Student: The target is an amino acid-binding protein from Halorubrum: MKDDENTVNAYMIRLELVDEPGELLRSLRPISENGANLLSIFHERGSVTPRGHIPVEVDLEATESQYEAIVADLQNGGINVIQAGEERYSESLVCVLSGHIVDTDLSDTLSQIQDGSNATVTDLSLSAPQGTRNTSSARLRLAVEEGGVSETLETIRGIADAKDLHLIEPLTRGEL

The starting minibinder is: DERELIVHIFLPLPISRRRAVREFREYQADLGELFAAMNPGFDVASELVVRKVPGGFRARIRYRTVPPQ

Modelled complex:
Amino acid sequence: MKDDENTVNAYMIRLELVDEPGELLRSLRPISENGANLLSIFHERGSVTPRGHIPVEVDLEATESQYEAIVADLQNGGINVIQAGEERYSESLVCVLSGHIVDTDLSDTLSQIQDGSNATVTDLSLSAPQGTRNTSSARLRLAVEEGGVSETLETIRGIADAKDLHLIEPLTRGEL
Amino acid sequence: DERELIVHIFLPLPISRRRAVREFREYQADLGELFAAMNPGFDVASELVVRKVPGGFRARIRYRTVPPQ
Repeated sequence: MKDDENTVNAYMIRLELVDEPGELLRSLRPISENGANLLSIFHERGSVTPRGHIPVEVDLEATESQYEAIVADLQNGGINVIQAGEERYSESLVCVLSGHIVDTDLSDTLSQIQDGSNATVTDLSLSAPQGTRNTSSARLRLAVEEGGVSETLETIRGIADAKDLHLIEPLTRGEL
Repeated sequence: DERELIVHIFLPLPISRRRAVREFREYQADLGELFAAMNPGFDVASELVVRKVPGGFRARIRYRTVPPQ
């Protein structure tokens, strides 16, 4: 508890801002006032959310208590926080497993991926057009630490081999 | 010791290049004051790069702390 409260972590916050002058600075004020360190800002005024607001992504360093105060202050100030969390996962990996995925225990497969790598499965889409007793496909989205994609893929390859599943990897080095 | 902030801004058409650069410089100044306030005791250097891209203009602003002299 006490050591965790003094640890500085990297966080990412995605916001929705009203398209008015000064709104960016107003949204950054809780971050500054709570003692966090700003790392980067992405302000894409050409994109709008379903509410017609401007999305902004902010990366920062803070203690957990500073981070919680920042999010609370943003929300209390009427700023929509779309997403907030630790930035340890800075890359996204998408891959497809094909084969008898359910028969070989899908839950175990996901657990082995997460236990054997520094990645977290953030989305799963299962397609079983002929029933789960036949060949299926599962599209996995994983949040991966920066620089960890190759190691994560090696882990997934090993699991797929052990379970007689086919792994379809990303087509490009950019990791889509 | 040294700290850095990278800011990316996109401004869509129909804005003109002259107006886009003016707005980017306003962002640069305003965020520069914020960055300086968050890093007391340091001088602040910044660089603004503006590019024309499909659909508008993009800026990258890089702030760095500089040891006081």

Tutor: All the structures and outcomes we discuss are computed, not measured.

Student: Can the binder mutation L11->I be regarded as beneficial for predicted engagement of the target?

Tutor: Yes, it is beneficial, and it becomes the baseline. Both side chains rest against target R45 from the binder's first strand, so the contacts don't explain the gain. Isoleucine's branched shape may suit a strand better.

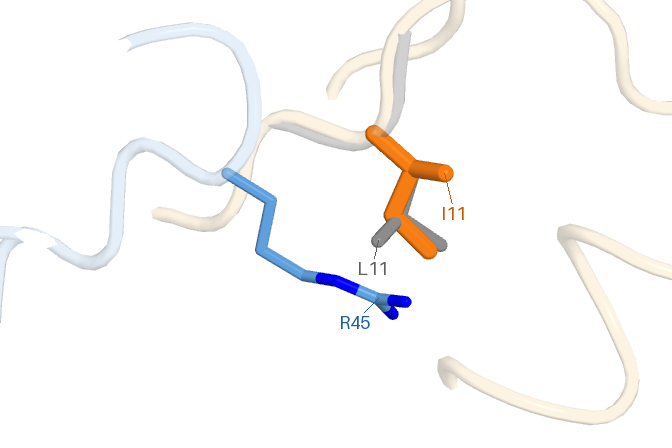
L11->I beside target R45, with the old binder overlaid on the new pose, the old side chain gray, the new one orange and target residues blue. Each close-up shows one of several predicted models, with close polar atoms joined by dashes; some don't hold up in repeat predictions, and the text doesn't count them.

Student: Is the R3->A + V7->S + L34->A variant predicted to be a poorer binder than the baseline?

Tutor: Yes, far poorer, with no reliable placement on the target. In the baseline, strand residues R3 and V7 meet target N37 and I41, while helix residue L34 covers target L25 and L28. Shrinking all three probably removes too much nonpolar contact, though I can't apportion the blame.

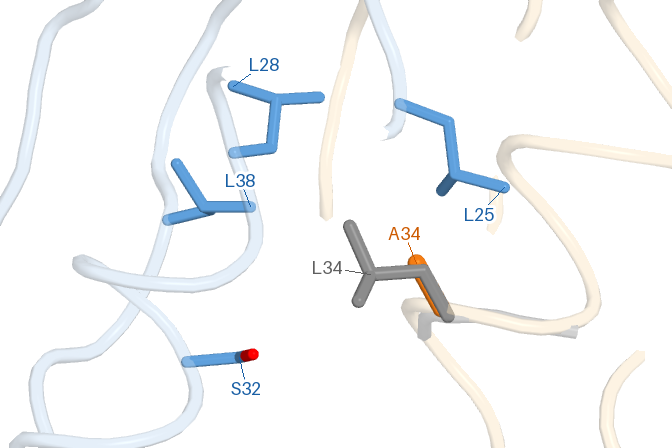
L34->A overlaid on the earlier pose, with target L25, L28, S32 and L38.

Student: Does R3->Q + E23->D show enhanced predicted affinity?

Tutor: No, diminished, and its position on the target is uncertain. Baseline E23, in the helix, forms a salt bridge with target R45, which the shorter aspartate may struggle to reach. Replacing R3 next to target N37 could also contribute.

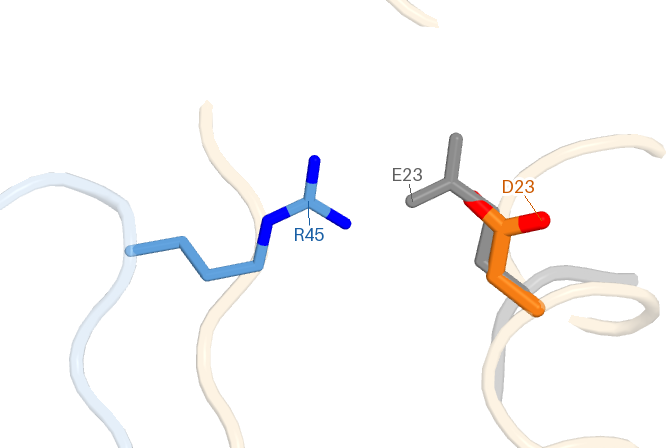
E23->D with target R45.

Student: Comment on whether R3->Q + I11->W + E23->D favours or disfavours modelled binding.

Tutor: It disfavours binding, again without a trustworthy pose. Tryptophan is much bulkier than the I11 that lies against target R45. But the other two mutations already lose without it, so we learn only that it doesn't rescue them.

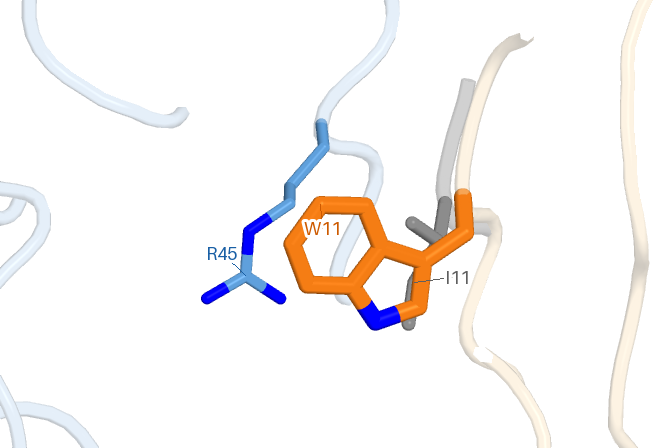
I11->W with target R45.

Student: Is F35->Y + A37->E neutral as far as predicted binding goes?

Tutor: No, it's beneficial, and both mutations join the baseline. Neither helix position had a lasting contact before. Now E37 makes a salt bridge with target R29, and Y35 grazes target N37 and L38. Binder L34 also reaches R29, and binder Y27 gains a hydrogen bond to target R45. The charge pair is a plausible cause, but this round doesn't isolate it.

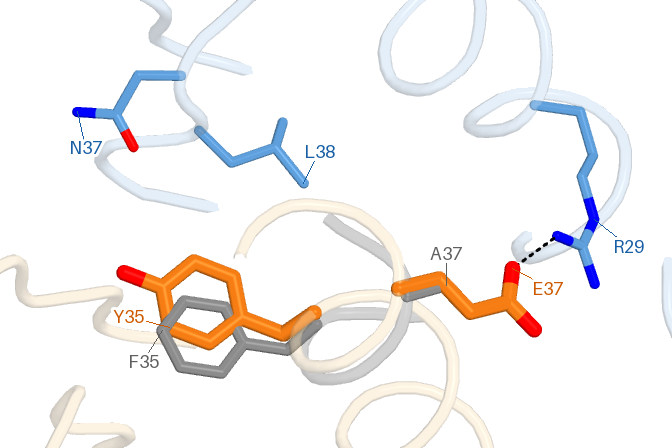
F35->Y + A37->E with target R29, N37 and L38.

Student: Tell me if F10->Q + M38->I compromises binding in the prediction.

Tutor: Yes, severely. On the strand, Q10 keeps the backbone hydrogen bonds to target H43 and R45 and still touches E44, but loses F10's contact with G46. Binder I11 and Y27 also lose their links to R45. On the helix, I38 meets target S32 and L38 as methionine did. That suggests the missing aromatic ring loosens the strand's end, although either mutation could be responsible.

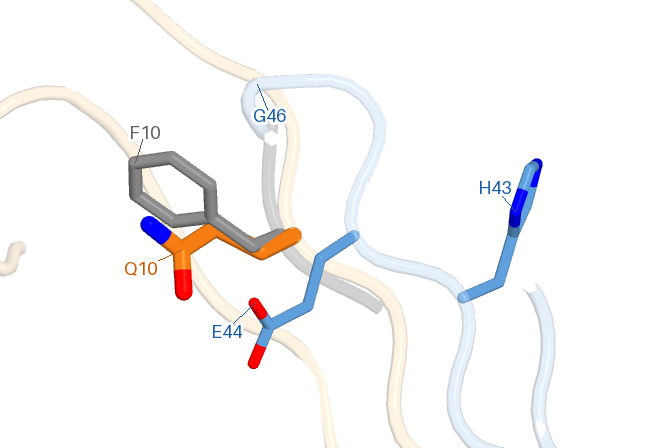
F10->Q with target H43, E44 and G46.

Student: Can M38->R be regarded as beneficial for modelled engagement?

Tutor: No, it is strongly detrimental. Arginine hydrogen-bonds to target S32, including its backbone, but gives up methionine's contact with target L38. Binder R3 also leaves target N37, and Y27 loses its bond to target R45. I infer that nonpolar contact here is worth more than added hydrogen bonds.

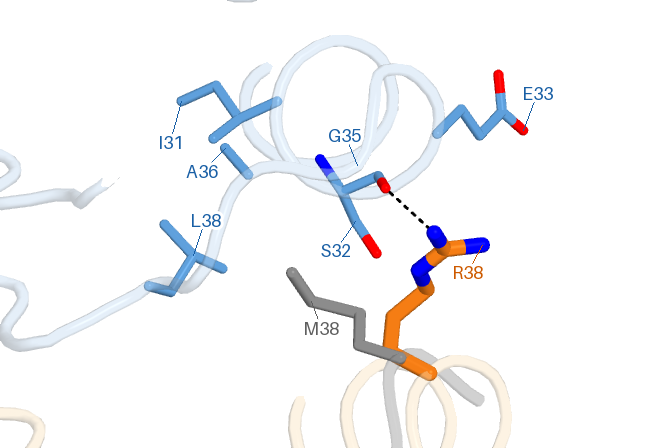
M38->R with target I31, S32, E33, G35, A36 and L38.

Student: Is L31->F + M38->N expected to bind more poorly than the baseline?

Tutor: Yes, much more poorly, and no convincing pose emerges. Phenylalanine may crowd the spot where helix residue L31 meets target L24. Asparagine is short and polar, probably a poor substitute for methionine against target L38. Their effects can't be separated.

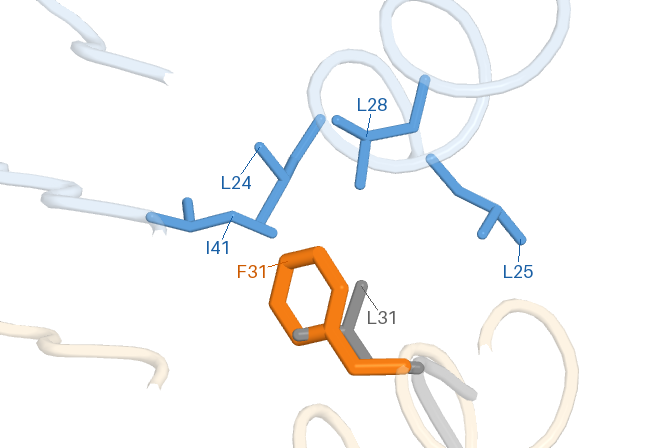
L31->F overlaid on the earlier pose, with target L24, L25, L28 and I41.

Student: Does I11->V + P12->D show enhanced affinity in the model?

Tutor: No, diminished. The smaller V11 only brushes target R45, and D12 trades proline's contacts with target R45 and G46 for a backbone hydrogen bond to R45. Binder L13 picks up G46 as F10 loses it, Y27 touches R45 without its hydrogen bond, and binder R58 loses its salt bridge with target E44. The rearranged strand end seems to give up more than it gains.

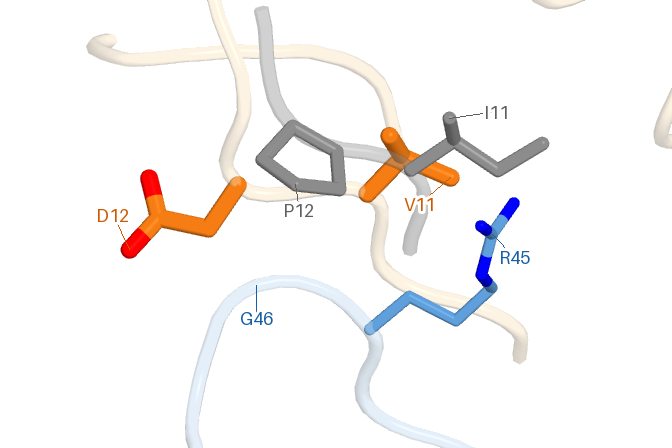
I11->V + P12->D with target R45 and G46.

Student: Does R3->K + L5->E + I6->V favour or disfavour predicted binding?

Tutor: It strongly disfavours it, leaving no dependable pose. In the baseline, R3 meets target N37, L5 lies along target L38, L39, S40 and I41, and I6 pairs its backbone with L39 and I41. Putting a charge into L5's largely nonpolar site is my main suspect, though three things change together.

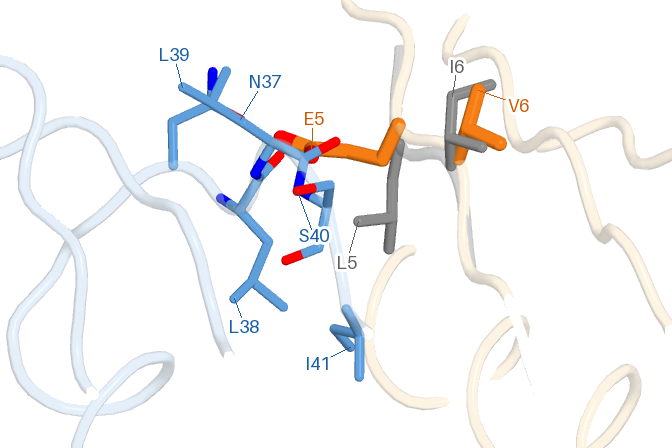
L5->E + I6->V overlaid on the earlier pose, with target N37, L38, L39, S40 and I41.

Student: Is R3->K + F42->W + R60->V a neutral change for predicted binding?

Tutor: No, it's beneficial, and all three are carried forward. K3 touches target N37 as arginine did, and loop position 42 makes no lasting target contact with either ring. On the binder's third strand, V60 reaches target L171, where R60 had no regular partner. That nonpolar contact may help, but no mutation is tested alone.

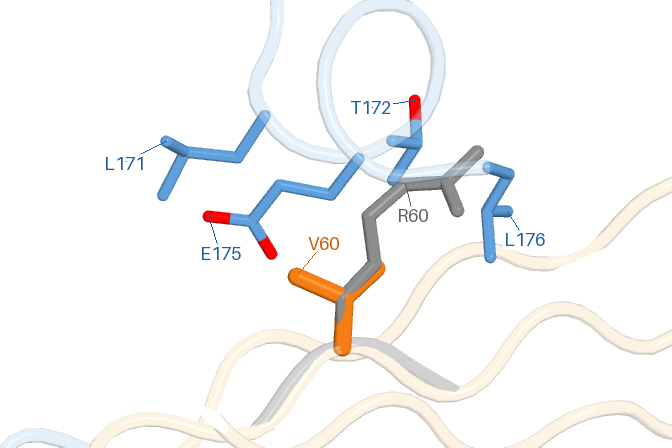
R60->V with target L171, T172, E175 and L176, the old binder overlaid on the new pose.

Student: Tell me if L5->Y + P12->E compromises modelled binding.

Tutor: Yes, badly, and the binder can't be placed with confidence. Tyrosine may be too large for L5's site along target L38 to I41, while glutamate removes the proline ring that sits against target R45 and G46. Both ends of the strand change, so either could be at fault.

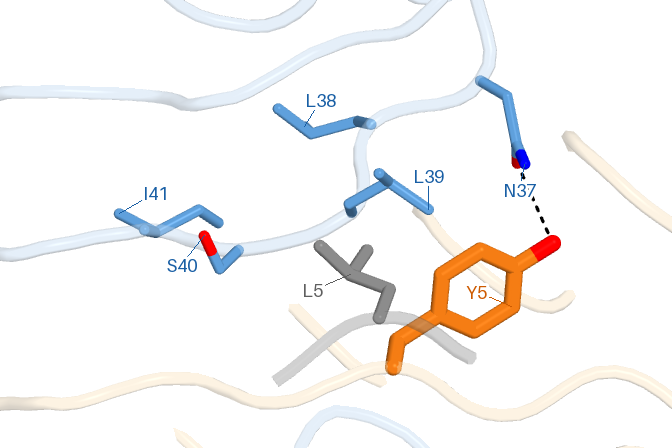
L5->Y with target N37, L38, L39, S40 and I41.

Student: Can R58->Y be regarded as beneficial for predicted engagement?

Tutor: No, it is inconsequential, so the baseline keeps R58. This third-strand position exchanges a salt bridge with target E44 for contacts with target V96 and I168. Binder H8 and V49 also reach target V94 and L171, respectively. The new nonpolar contacts appear to roughly offset the lost charge pair.

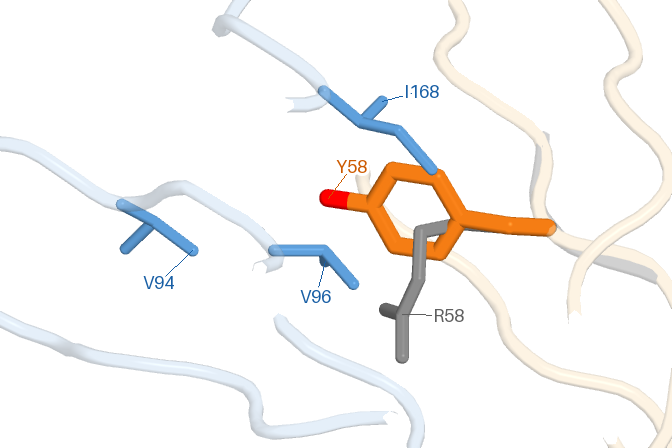
R58->Y with target V94, V96 and I168, the old binder overlaid on the new pose.

Student: Is L31->I + A45->V predicted to be a poorer binder than the baseline?

Tutor: No, it is a better binder and becomes the baseline. Where L31 rested on target L24, I31 lightly touches L24, L25 and L28, and binder L34 gains contact with target S32. Binder position 45, on the second strand, has no persistent target contact before or after. The helix may settle more comfortably, but the contacts give no clear explanation.

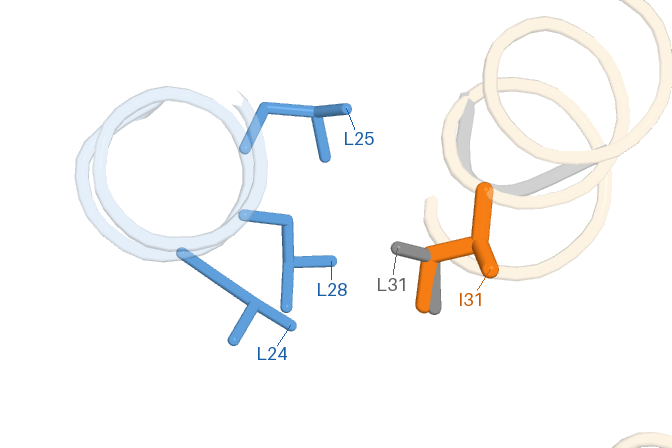
L31->I with target L24, L25 and L28.

Student: Does E37->A show enhanced predicted affinity?

Tutor: No, diminished, so E37 stays. Alanine loses the salt bridge with target R29 and puts nothing in its place. As a single mutation, it supports the idea that this charge pair contributed to the earlier gain from F35->Y + A37->E.

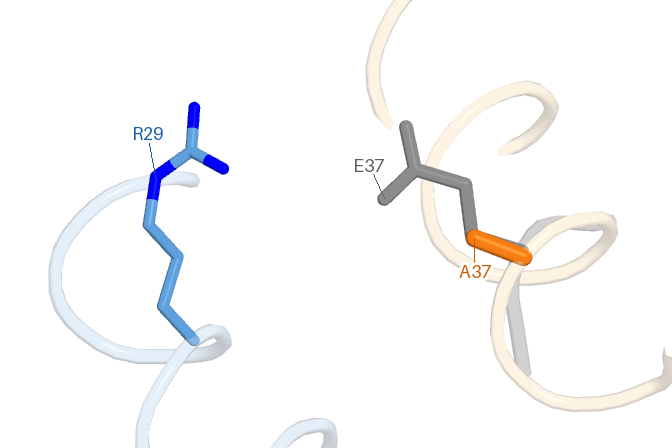
E37->A with target R29.

Student: Which design comes out best overall?

Tutor: The one carrying R3->K + L11->I + L31->I + F35->Y + A37->E + F42->W + A45->V + R60->V. It is predicted to bind far better than the start, with a confidently modelled interface. Its sequence is: DEKELIVHIFIPLPISRRRAVREFREYQADIGELYAEMNPGWDVVSELVVRKVPGGFRAVIRYRTVPPQ

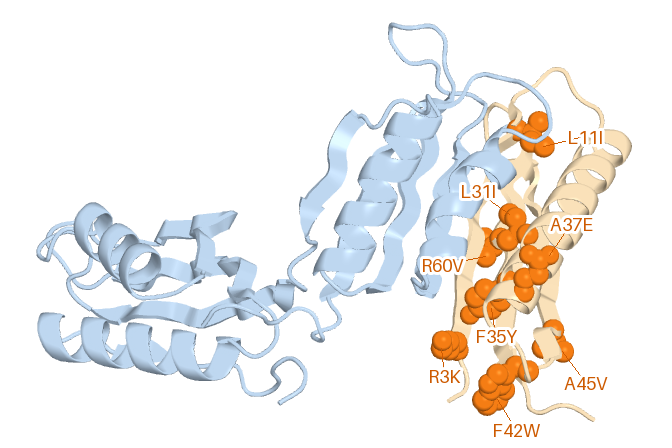
The final complex, with the target pale blue, the binder pale orange and side chains that differ from the start as orange spheres.

Student: What does this target want from a binder?

Tutor: The predictions favour a strand that pairs through the backbones of binder I6, H8 and F10 with target L39, I41, H43 and R45. Along it, they favour mostly nonpolar side chains: L5 and V7 by target I41, F10 by E44 and G46, and I11 and P12 by R45. Of these, only isoleucine's advantage over leucine at 11 is tested alone.

On the binder's helix, the favoured set is Y27 hydrogen-bonding to target H43 and R45, a medium aliphatic residue at 31, L34 against target L25 and L28, and methionine at 38 against target S32 and L38. Glutamates at 23 and 37 complement target R45 and R29, with the firmer evidence at 37. Binder position 58 accepts either arginine or tyrosine.

The clearest things to avoid are arginine at 38 and alanine at 37. Variants that shrink the nonpolar contacts, add charge or bulk at 5, enlarge 31, shorten E23 or replace F10 or P12 are also predicted to bind more weakly, though those warnings all rest on combined mutations.